# Substitutions in a nanobody designed against a bacterial acylphosphatase

Target, bacterial acylphosphatase: MTRKAVLARVSGRVQGVGFRYFTLQSAQKLGVTGYVRNLPDGSVEAFIQGEAGSVEACLVALGRGPSFSHVDRVEITEADIAEDHPTFRIR

Starting nanobody (both chains are numbered sequentially): QVQLQESGGGSVQAGGSLTLSCAASGYTINIFIMGWFRQAPGKENEGVAAISTRTGSTTYADSVKGRFTISRDNAKDTVYLRMNSLKPEDTAIYYCASLSSPGGSSVYPWYWGQGTQVTVSS

Predicted structure:
């Protein structure tokens, strides 16, 4: 139905704990596209796009995080659909 | 501020069921996600289940899929965790948490309840 894109910045104990792989698996399961990468400040950035319900489900998964992470906060910004992301990739 | 109050914890035999509830109060208008985390003795904090207040979308830890169900009552700002087929390894303090932005900004910190004990005997 409705497609959307968001840019999420996840802060906490989120690098070196399998967060990017967790995000990739979640995105593949939900059929969303985009990317995930570590930022120099220790946070993780995820660009997520697709069907609005699937994007929302992906954000809920990221807020929970994988077992060895500790998410303190999530910054969520609406973004435009980017056609140069036909799949979901770790960057 | 958002305040969270858990209830429904207790002791049960393996295979049994419990339902936890969490009531949110205070600045509840900008809650994005509510969820349940748990900490067993000697273990790391684990996210168990979470639900979007916007869409009702849910996520579960692999260890509880098929056994636990998170649900929400919009009229009461309350979430529930129905726990079926409980195992001794589910023994933990369960914390309700909300990912919320009381100021309405794009940044959503987690806020935590005080926790409720769940004990599952063999």
């Amino acid at each position: 139905m409705t497609r959307k894109a968001v840019l999420a910045r996840v802060s906490g104990r989120v690098q070196g704990v399998g967060f990017r792989y967790f995000t990739l698996q979640s995105a593949q399961k939900l059929g969303v596209t985009g990317y995930v990468r570590n930022l120099p400040d220790g946070s993780v950035e995820a660009f997520i796009q697709g069907e609005a319900g699937s994007v929302e489900a992906c954000l809920v998964a990221l807020g929970r995080g994988p077992s060895f992470s500790h998410v303190d906060r999530v910054e969520i910004t609406e973004a435009d659909i980017a056609e140069d992301h036909p799949t979901f990739r770790i960057r | 501020q958002v305040q969270l109050q858990e209830s429904g914890g207790g002791s049960v035999q393996a295979g049994g069921s419990l339902t936890l509830s969490c009531a949110a109060s205070g600045y509840t208008i900008n809650i994005f996600i509510m969820g349940w985390f748990r900490q067993a003795p000697g273990k790391e904090n684990e996210g168990v289940a979470a639900i979007s207040t916007r869409t009702g979308s849910t996520t579960y830890a692999d260890s509880v899929k098929g056994r636990f169900t998170i649900s929400r009552d919009n009229a009461k700002d309350t979430v529930y965790l129905r726990m079926n087929s409980l195992k001794p390894e589910d023994t933990a303090i369960y914390y309700c948490a909300s990912l919320s932005s009381p100021g309405g900004s794009s940044v959503y910190p987690w806020y935590w309840g005080q926790g409720t004990q769940v004990t599952v005997s063999s």

All structures and outcomes here are computed by a structure prediction model, and real binding may differ.

1. Ile33→Arg, in CDR1 of the starting nanobody, sharply decreases predicted affinity. Ile33 rests against Val60 on a target helix, whereas the arginine candidate cannot be placed reliably on the target. A long, charged side chain is probably a poor partner for this nonpolar spot. The starting design remains the incumbent, the best design so far.

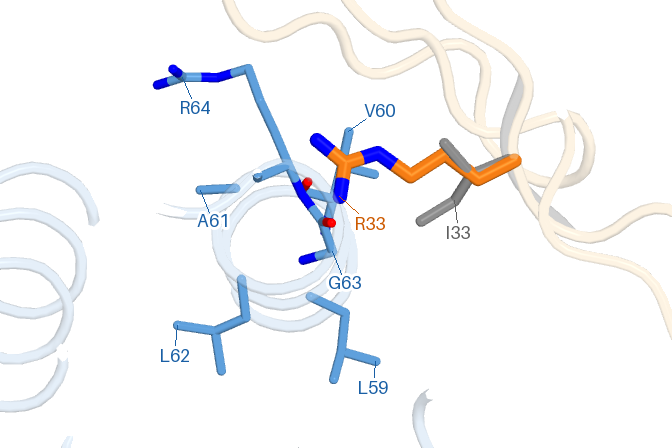
Ile33→Arg overlaid on the incumbent's pose near target Val60, Gly63 and Arg64, with the old side chain gray, the new one orange and target residues blue. Throughout, dashed lines are the polar contacts of just the one model drawn; the text follows the consensus of the predictions, so the two can differ.

2. Phe32→Ile in CDR1, with Tyr108→Arg and Trp110→Lys in CDR3, is predicted to impair binding severely. In the incumbent, Phe32 touches target Glu56, Leu59 and Ile76. Tyr108 and Trp110 form backbone hydrogen bonds with target strand residues Val74 and Asp72, while their rings meet Ile76 and the area around Gly63 and Val71, respectively. With all three aromatic side chains gone, the model finds no dependable arrangement, and no single substitution can be blamed.

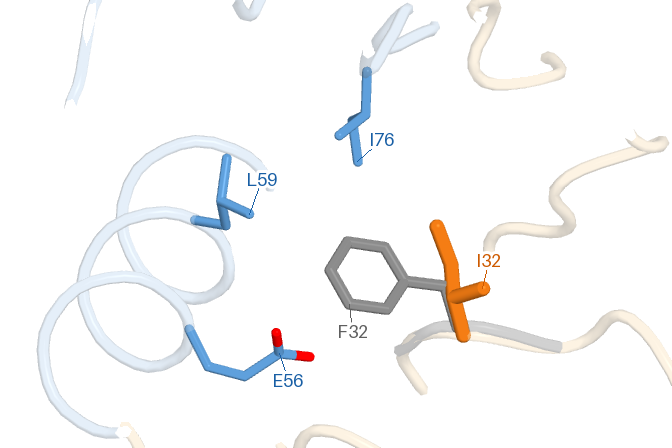
Phe32→Ile superimposed on the incumbent's pose, with target Glu56, Leu59 and Ile76.

3. Combining Ile51→Val and Ser52→Ala in CDR2 with Ser106→Gln in CDR3 lowers predicted affinity greatly. Ile51 only grazes target Val60, Ser52 hydrogen-bonds to target Glu56, and Ser106 pairs its backbone with target Ile76. The candidate's position on the target is uncertain. Alanine lacks serine's hydroxyl, making the bond to Glu56 a plausible casualty, but the effects cannot be separated.

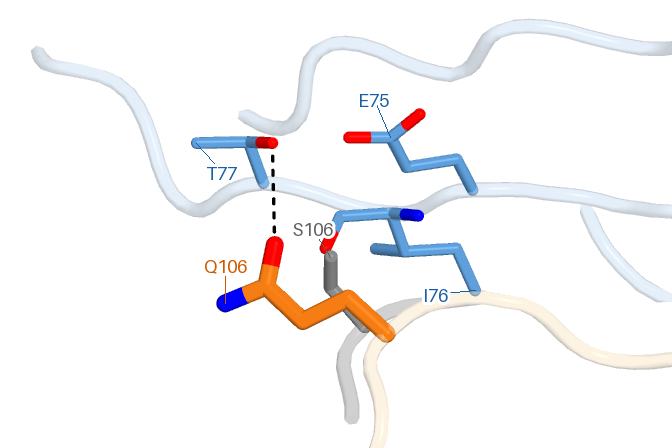
Ser106→Gln beside target Glu75, Ile76 and Thr77.

4. With Tyr108→Ser alone, predicted affinity falls steeply. Tyr108 bonds through its backbone to target Val74 and lays its side chain against target Ile76. Serine has the same backbone groups, yet no reliable complex emerges. This suggests that the ring matters, perhaps by covering Ile76 and steadying the backbone pairing.

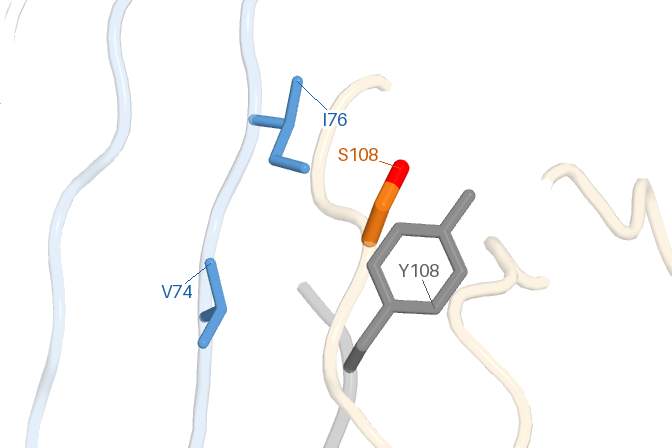
Tyr108→Ser with target Val74 and Ile76.

5. Arg54→Leu in CDR2 is expected to weaken binding considerably. Arg54 lies against target Glu56, and the leucine candidate has no well-defined placement. Leucine offers neither positive charge nor a hydrogen-bond donor to the acidic side chain, which may explain the loss.

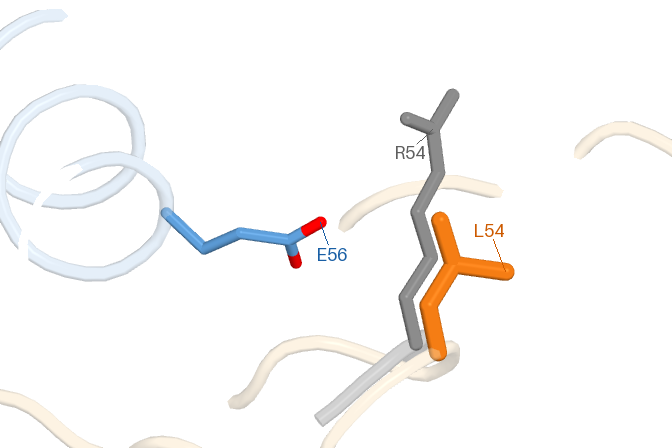
Arg54→Leu next to target Glu56.

6. Phe32→Ser brings a large decrease in predicted affinity. The phenylalanine spans target Glu56 and Leu59 on the helix and Ile76 on the strand; with serine, the model cannot dock the nanobody convincingly. A small polar residue would presumably leave the nonpolar patch between helix and strand uncovered.

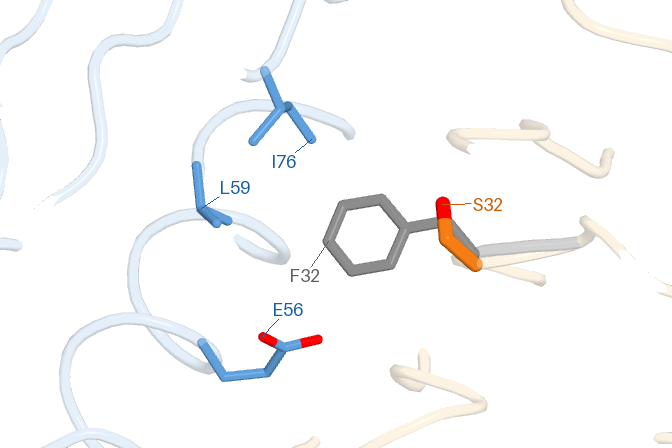
Phe32→Ser overlaid on the incumbent's pose near target Glu56, Leu59 and Ile76.

7. Trp110→Arg alone is predicted to improve binding greatly. Tryptophan lies against target Gly63, Val71 and Asp72, hydrogen-bonds to the Gly63 backbone and pairs its own backbone with Asp72. Arginine keeps those bonds and the Asp72 contact, and adds a hydrogen bond to the Val71 backbone. Its flexible chain and forked guanidinium tip seem well suited to reaching carbonyl oxygens on both helix and strand. Elsewhere, the nanobody's framework residue Trp112 gains contact with target His70. Arg110 is carried forward in the new incumbent.

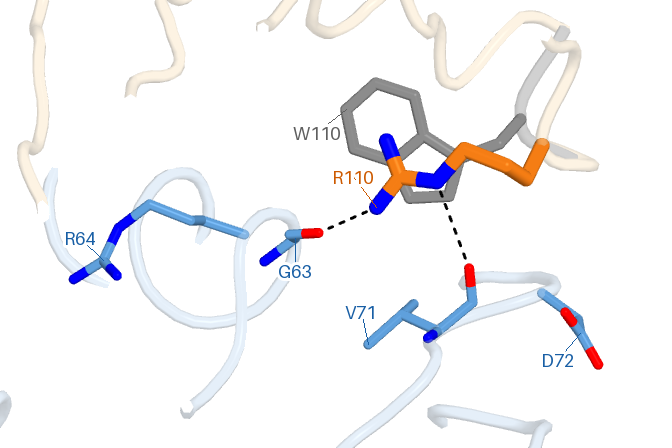
Trp110→Arg among target Gly63, Arg64, Val71 and Asp72.

8. Arg54→Tyr and Thr59→Trp in CDR2, together with Val107→Glu in CDR3, reduce predicted affinity drastically. In the current incumbent, Arg54 forms a salt bridge with target Glu56. Thr59 sits against target Val60, Ala61 and Arg64, hydrogen-bonding to the last, and Val107 touches target Arg73 and Glu75. The candidate yields no trustworthy complex. Loss of the salt bridge, crowding by tryptophan and a new negative charge near Glu75 could each contribute.

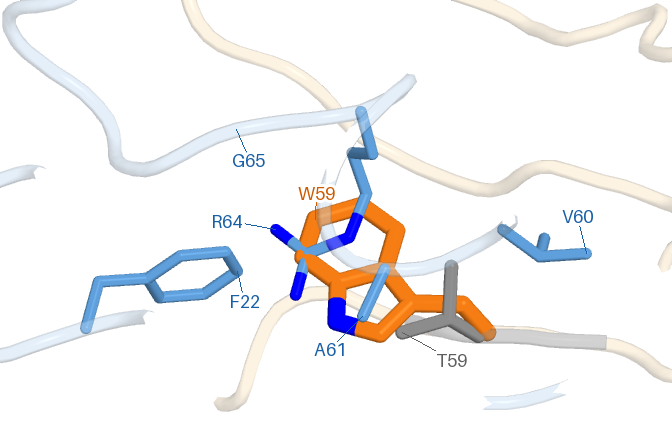
Thr59→Trp superimposed on the incumbent's pose, with target Val60, Ala61 and Arg64.

9. Asn30→Arg in CDR1 is predicted to impair binding heavily. Asn30 has no consistent contact with the target, yet the arginine candidate loses a reliable placement. The contacts do not explain this result, although an effect on loop shape is possible.

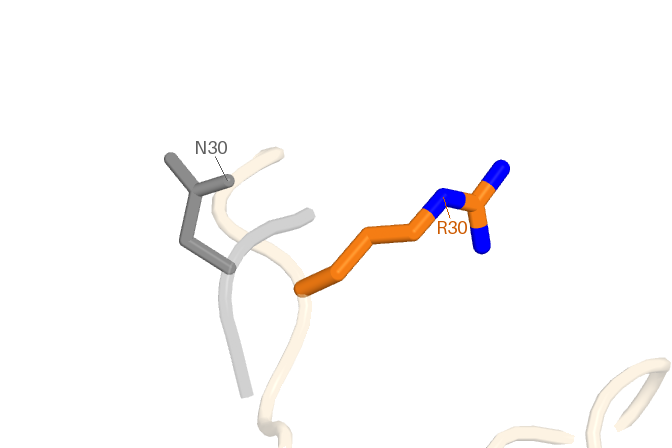
Asn30→Arg overlaid on the incumbent's pose, with no target residue near enough to draw.

10. When Arg54→Tyr is joined by Val107→Ala and Pro109→Val in CDR3, predicted affinity drops sharply. Tyrosine cannot reproduce the salt bridge to target Glu56, and alanine offers less surface to target Arg73 and Glu75. Pro109 only brushes target Asp72 and Arg73. How this candidate would sit is unresolved. Every replacement of Arg54 so far accompanies a large loss, though only leucine has been tested by itself.

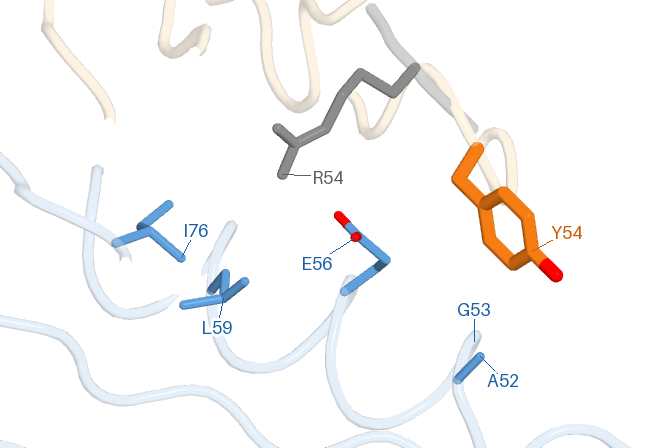
Arg54→Tyr with target Gly53, Glu56, Leu59 and Ile76.

11. The candidate carrying Phe32→Tyr, Ile33→Phe and Arg110→Leu shows a large decrease in predicted affinity. Tyr32 retains contact with target Leu59 and Ile76, and now also touches and hydrogen-bonds to target Glu56. Phe33 keeps target Val60 and reaches Gly63. Leu110 preserves only the backbone pairing with target Asp72, losing the bonds to Gly63 and Val71. That loss is a likely cause, but the CDR1 substitutions are not tested separately. Added contacts in one loop do not guarantee a better design.

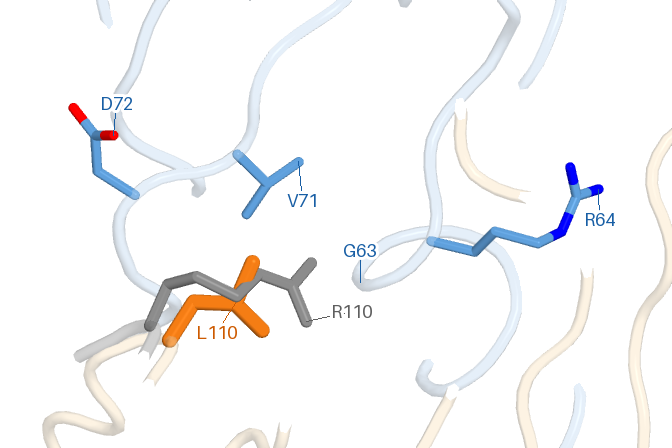
Arg110→Leu near target Gly63, Arg64, Val71 and Asp72.

12. Tyr108→Gln, Pro109→Arg and Arg110→Lys together are expected to impair binding strongly. Gln108 keeps the backbone bond to target Val74, but its side chain meets Val74 instead of Ile76. Arg109 comes up against target Arg73, bringing like charges together. Lys110 holds on to target Val71 and Asp72 but loses the bond to Gly63. Any of these may contribute, and a contact gained between the nanobody's Phe32 and target Glu56 does not compensate.

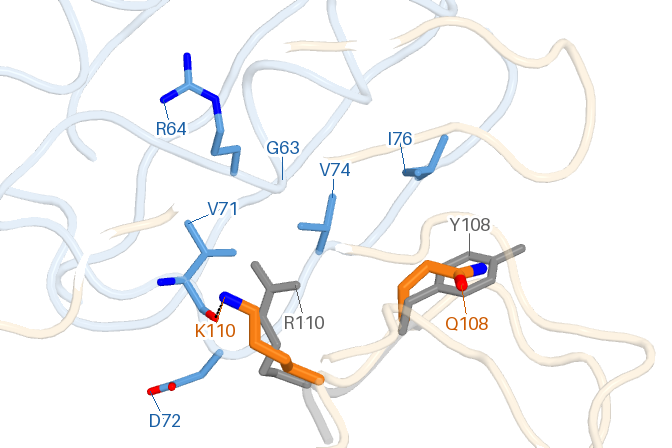
Arg110→Lys and Tyr108→Gln with target Gly63, Val71, Asp72, Val74 and Ile76.

13. Phe32→Ile, this time alone, decreases predicted affinity by a wide margin. The incumbent's ring covers target Leu59 and Ile76, whereas the isoleucine candidate has no dependable fit. Since both serine and isoleucine fare poorly, nonpolar character seems insufficient here; the reach and flat shape of a ring probably count too.

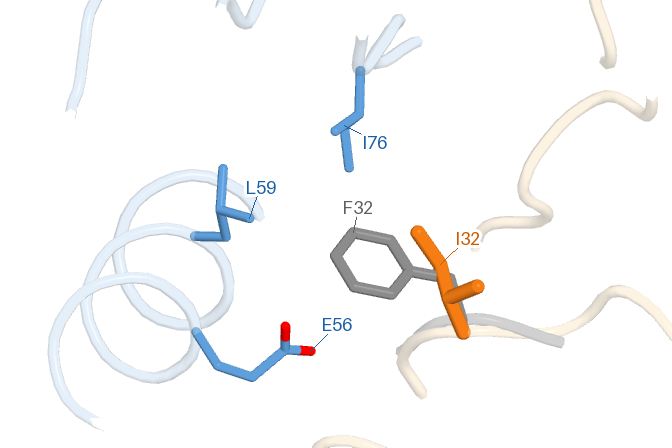
Phe32→Ile laid over the incumbent's pose beside target Glu56, Leu59 and Ile76.

14. For Leu99→Asp in CDR3, the model predicts much weaker binding. Leu99 makes a nonpolar contact with target Val74, and with aspartate the complex is poorly defined. Burying a carboxylate against valine would cost it contact with water without supplying a polar partner, a likely reason for the decrease.

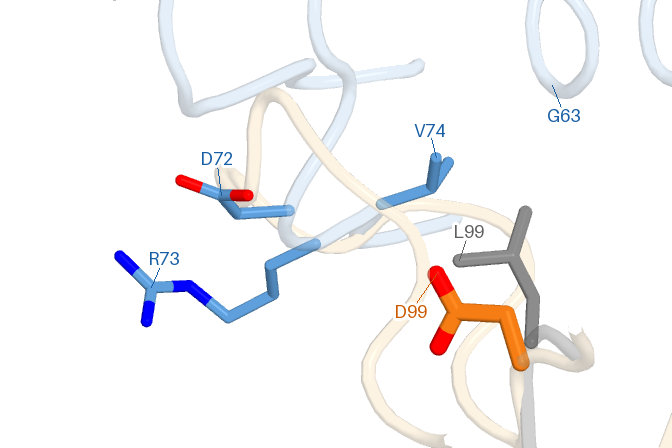
Leu99→Asp superimposed on the incumbent's pose near target Gly63, Asp72, Arg73 and Val74.

15. Ser106→Asn increases predicted affinity. Serine contributes only backbone pairing with target Ile76. Asparagine preserves this, nestles against Ile76, and adds hydrogen bonds to the Ile76 backbone and to target Thr77. Its short amide side chain, able both to donate and to accept hydrogen bonds, appears to suit the exposed edge of the strand. Asn106 joins Arg110 in the new incumbent.

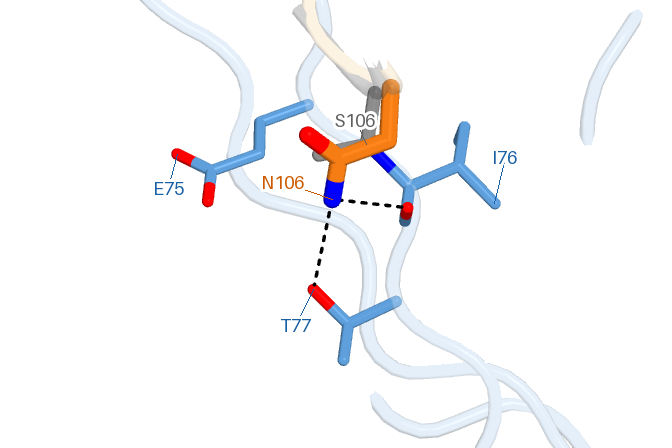
Ser106→Asn alongside target Glu75, Ile76 and Thr77.

16. Tyr108→Ser, applied to this incumbent, is predicted to impair binding severely. Tyrosine still pairs with target Val74 and covers Ile76, and the serine candidate again cannot be positioned reliably. Arg110 and Asn106 on either side apparently cannot make up for the missing ring.

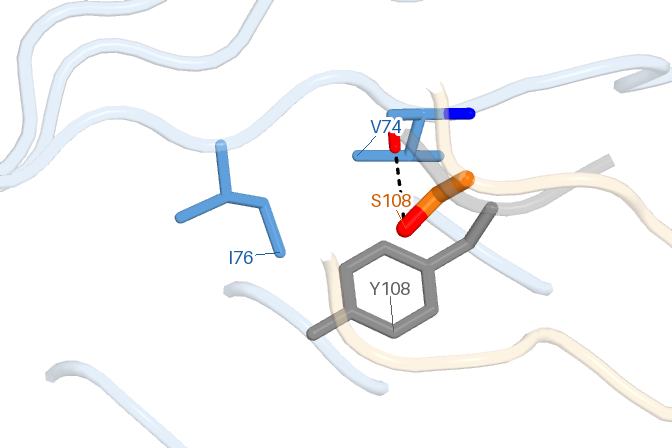
Tyr108→Ser in the Asn106 and Arg110 background, with target Val74 and Ile76.

17. Predicted affinity decreases steeply with Arg110→Tyr. Arginine links the backbones of target Gly63 and Val71 while contacting Asp72; with tyrosine, the model settles on no clear arrangement. Tryptophan is accommodated here in the starting design, so an aromatic ring is not excluded in itself. More likely, tyrosine's rigidly held hydroxyl cannot reach the backbone groups in the same way.

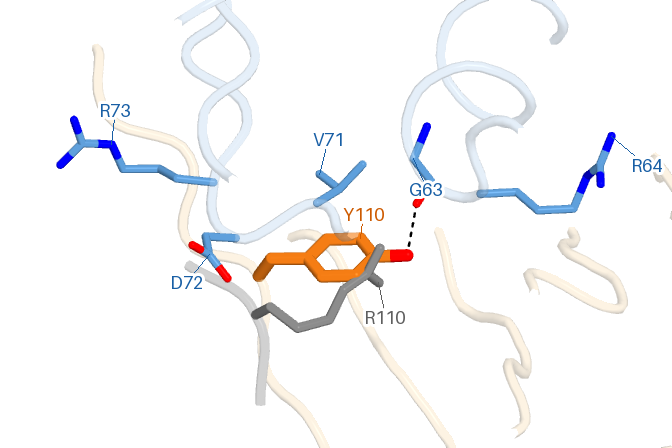
Arg110→Tyr among target Gly63, Arg64, Val71, Asp72 and Arg73.

18. Ser57→Ala in CDR2, with Ser105→Thr and Pro109→Gln in CDR3, is predicted to improve binding. The contacts are essentially unchanged: nanobody residue 57 still touches the target's Ala57, residue 105 has no lasting target contact, and residue 109 only skims target Asp72 and Arg73. Alanine may be a better nonpolar match for the helix, or CDR3 may sit more comfortably, but the contacts do not explain the gain and no substitution can be credited alone. All three are carried forward.

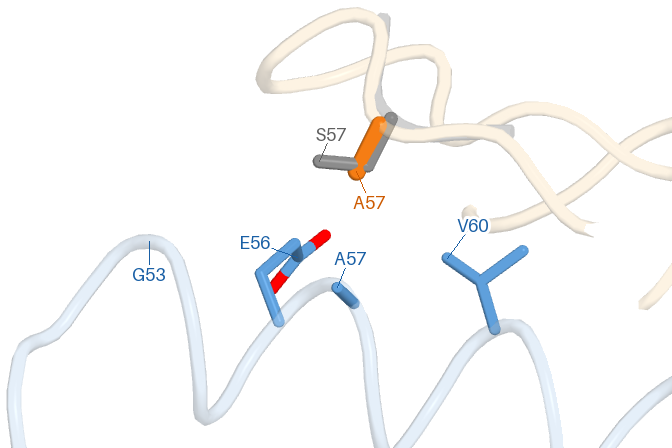
Nanobody Ser57→Ala facing target Gly53, Glu56, Ala57 and Val60.

This last incumbent is the best design overall, carrying Ser57→Ala, Ser105→Thr, Ser106→Asn, Pro109→Gln and Trp110→Arg. Its predicted affinity is far higher than that of the starting nanobody, and its interface is modelled with confidence. In that model, Asn106 keeps its bonds to target Ile76 but not the one to Thr77, and the nanobody's framework residue Glu44 touches target Phe68.

Final nanobody: QVQLQESGGGSVQAGGSLTLSCAASGYTINIFIMGWFRQAPGKENEGVAAISTRTGATTYADSVKGRFTISRDNAKDTVYLRMNSLKPEDTAIYYCASLSSPGGTNVYQRYWGQGTQVTVSS

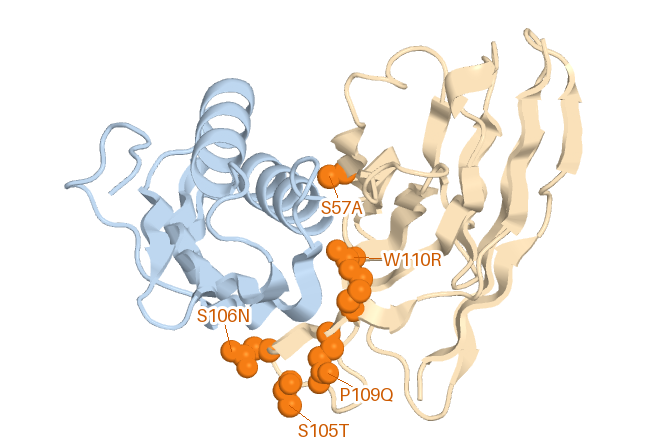
The whole final complex, with the target pale blue, the nanobody pale orange and side chains that differ from the start as orange spheres.

The predictions favor a binder that grips the target's helix and neighboring strand together. Along the strand, nanobody positions 106, 108 and 110 pair their backbones with target Ile76, Val74 and Asp72, and their side chains matter as well. The preferred residues are asparagine at 106 for extra hydrogen bonding, tyrosine at 108 to cover Ile76, and arginine at 110 to link the Gly63 and Val71 backbones.

Between helix and strand, the predictions favor nonpolar cover: the nanobody's Phe32 over target Leu59 and Ile76, Ile33 on Val60, and Leu99 on Val74. Target Glu56 is served by the nanobody's positively charged Arg54 and hydrogen-bonding Ser52. Small residues at nanobody positions 57 and 59 fit against the helix, with Thr59 bonding to target Arg64, although positions 52, 57 and 59 are never varied alone.

The predictions argue against shrinking the rings at 32 and 108, placing arginine at 33 or aspartate at 99, removing the charge at 54, or using tyrosine at 110. Bulk at 59, leucine or lysine at 110, and a positive charge beside target Arg73 are also suspect, but only on the evidence of combined substitutions. Finally, the nanobody's Asn30 shows that a position without steady target contact is not necessarily free to change.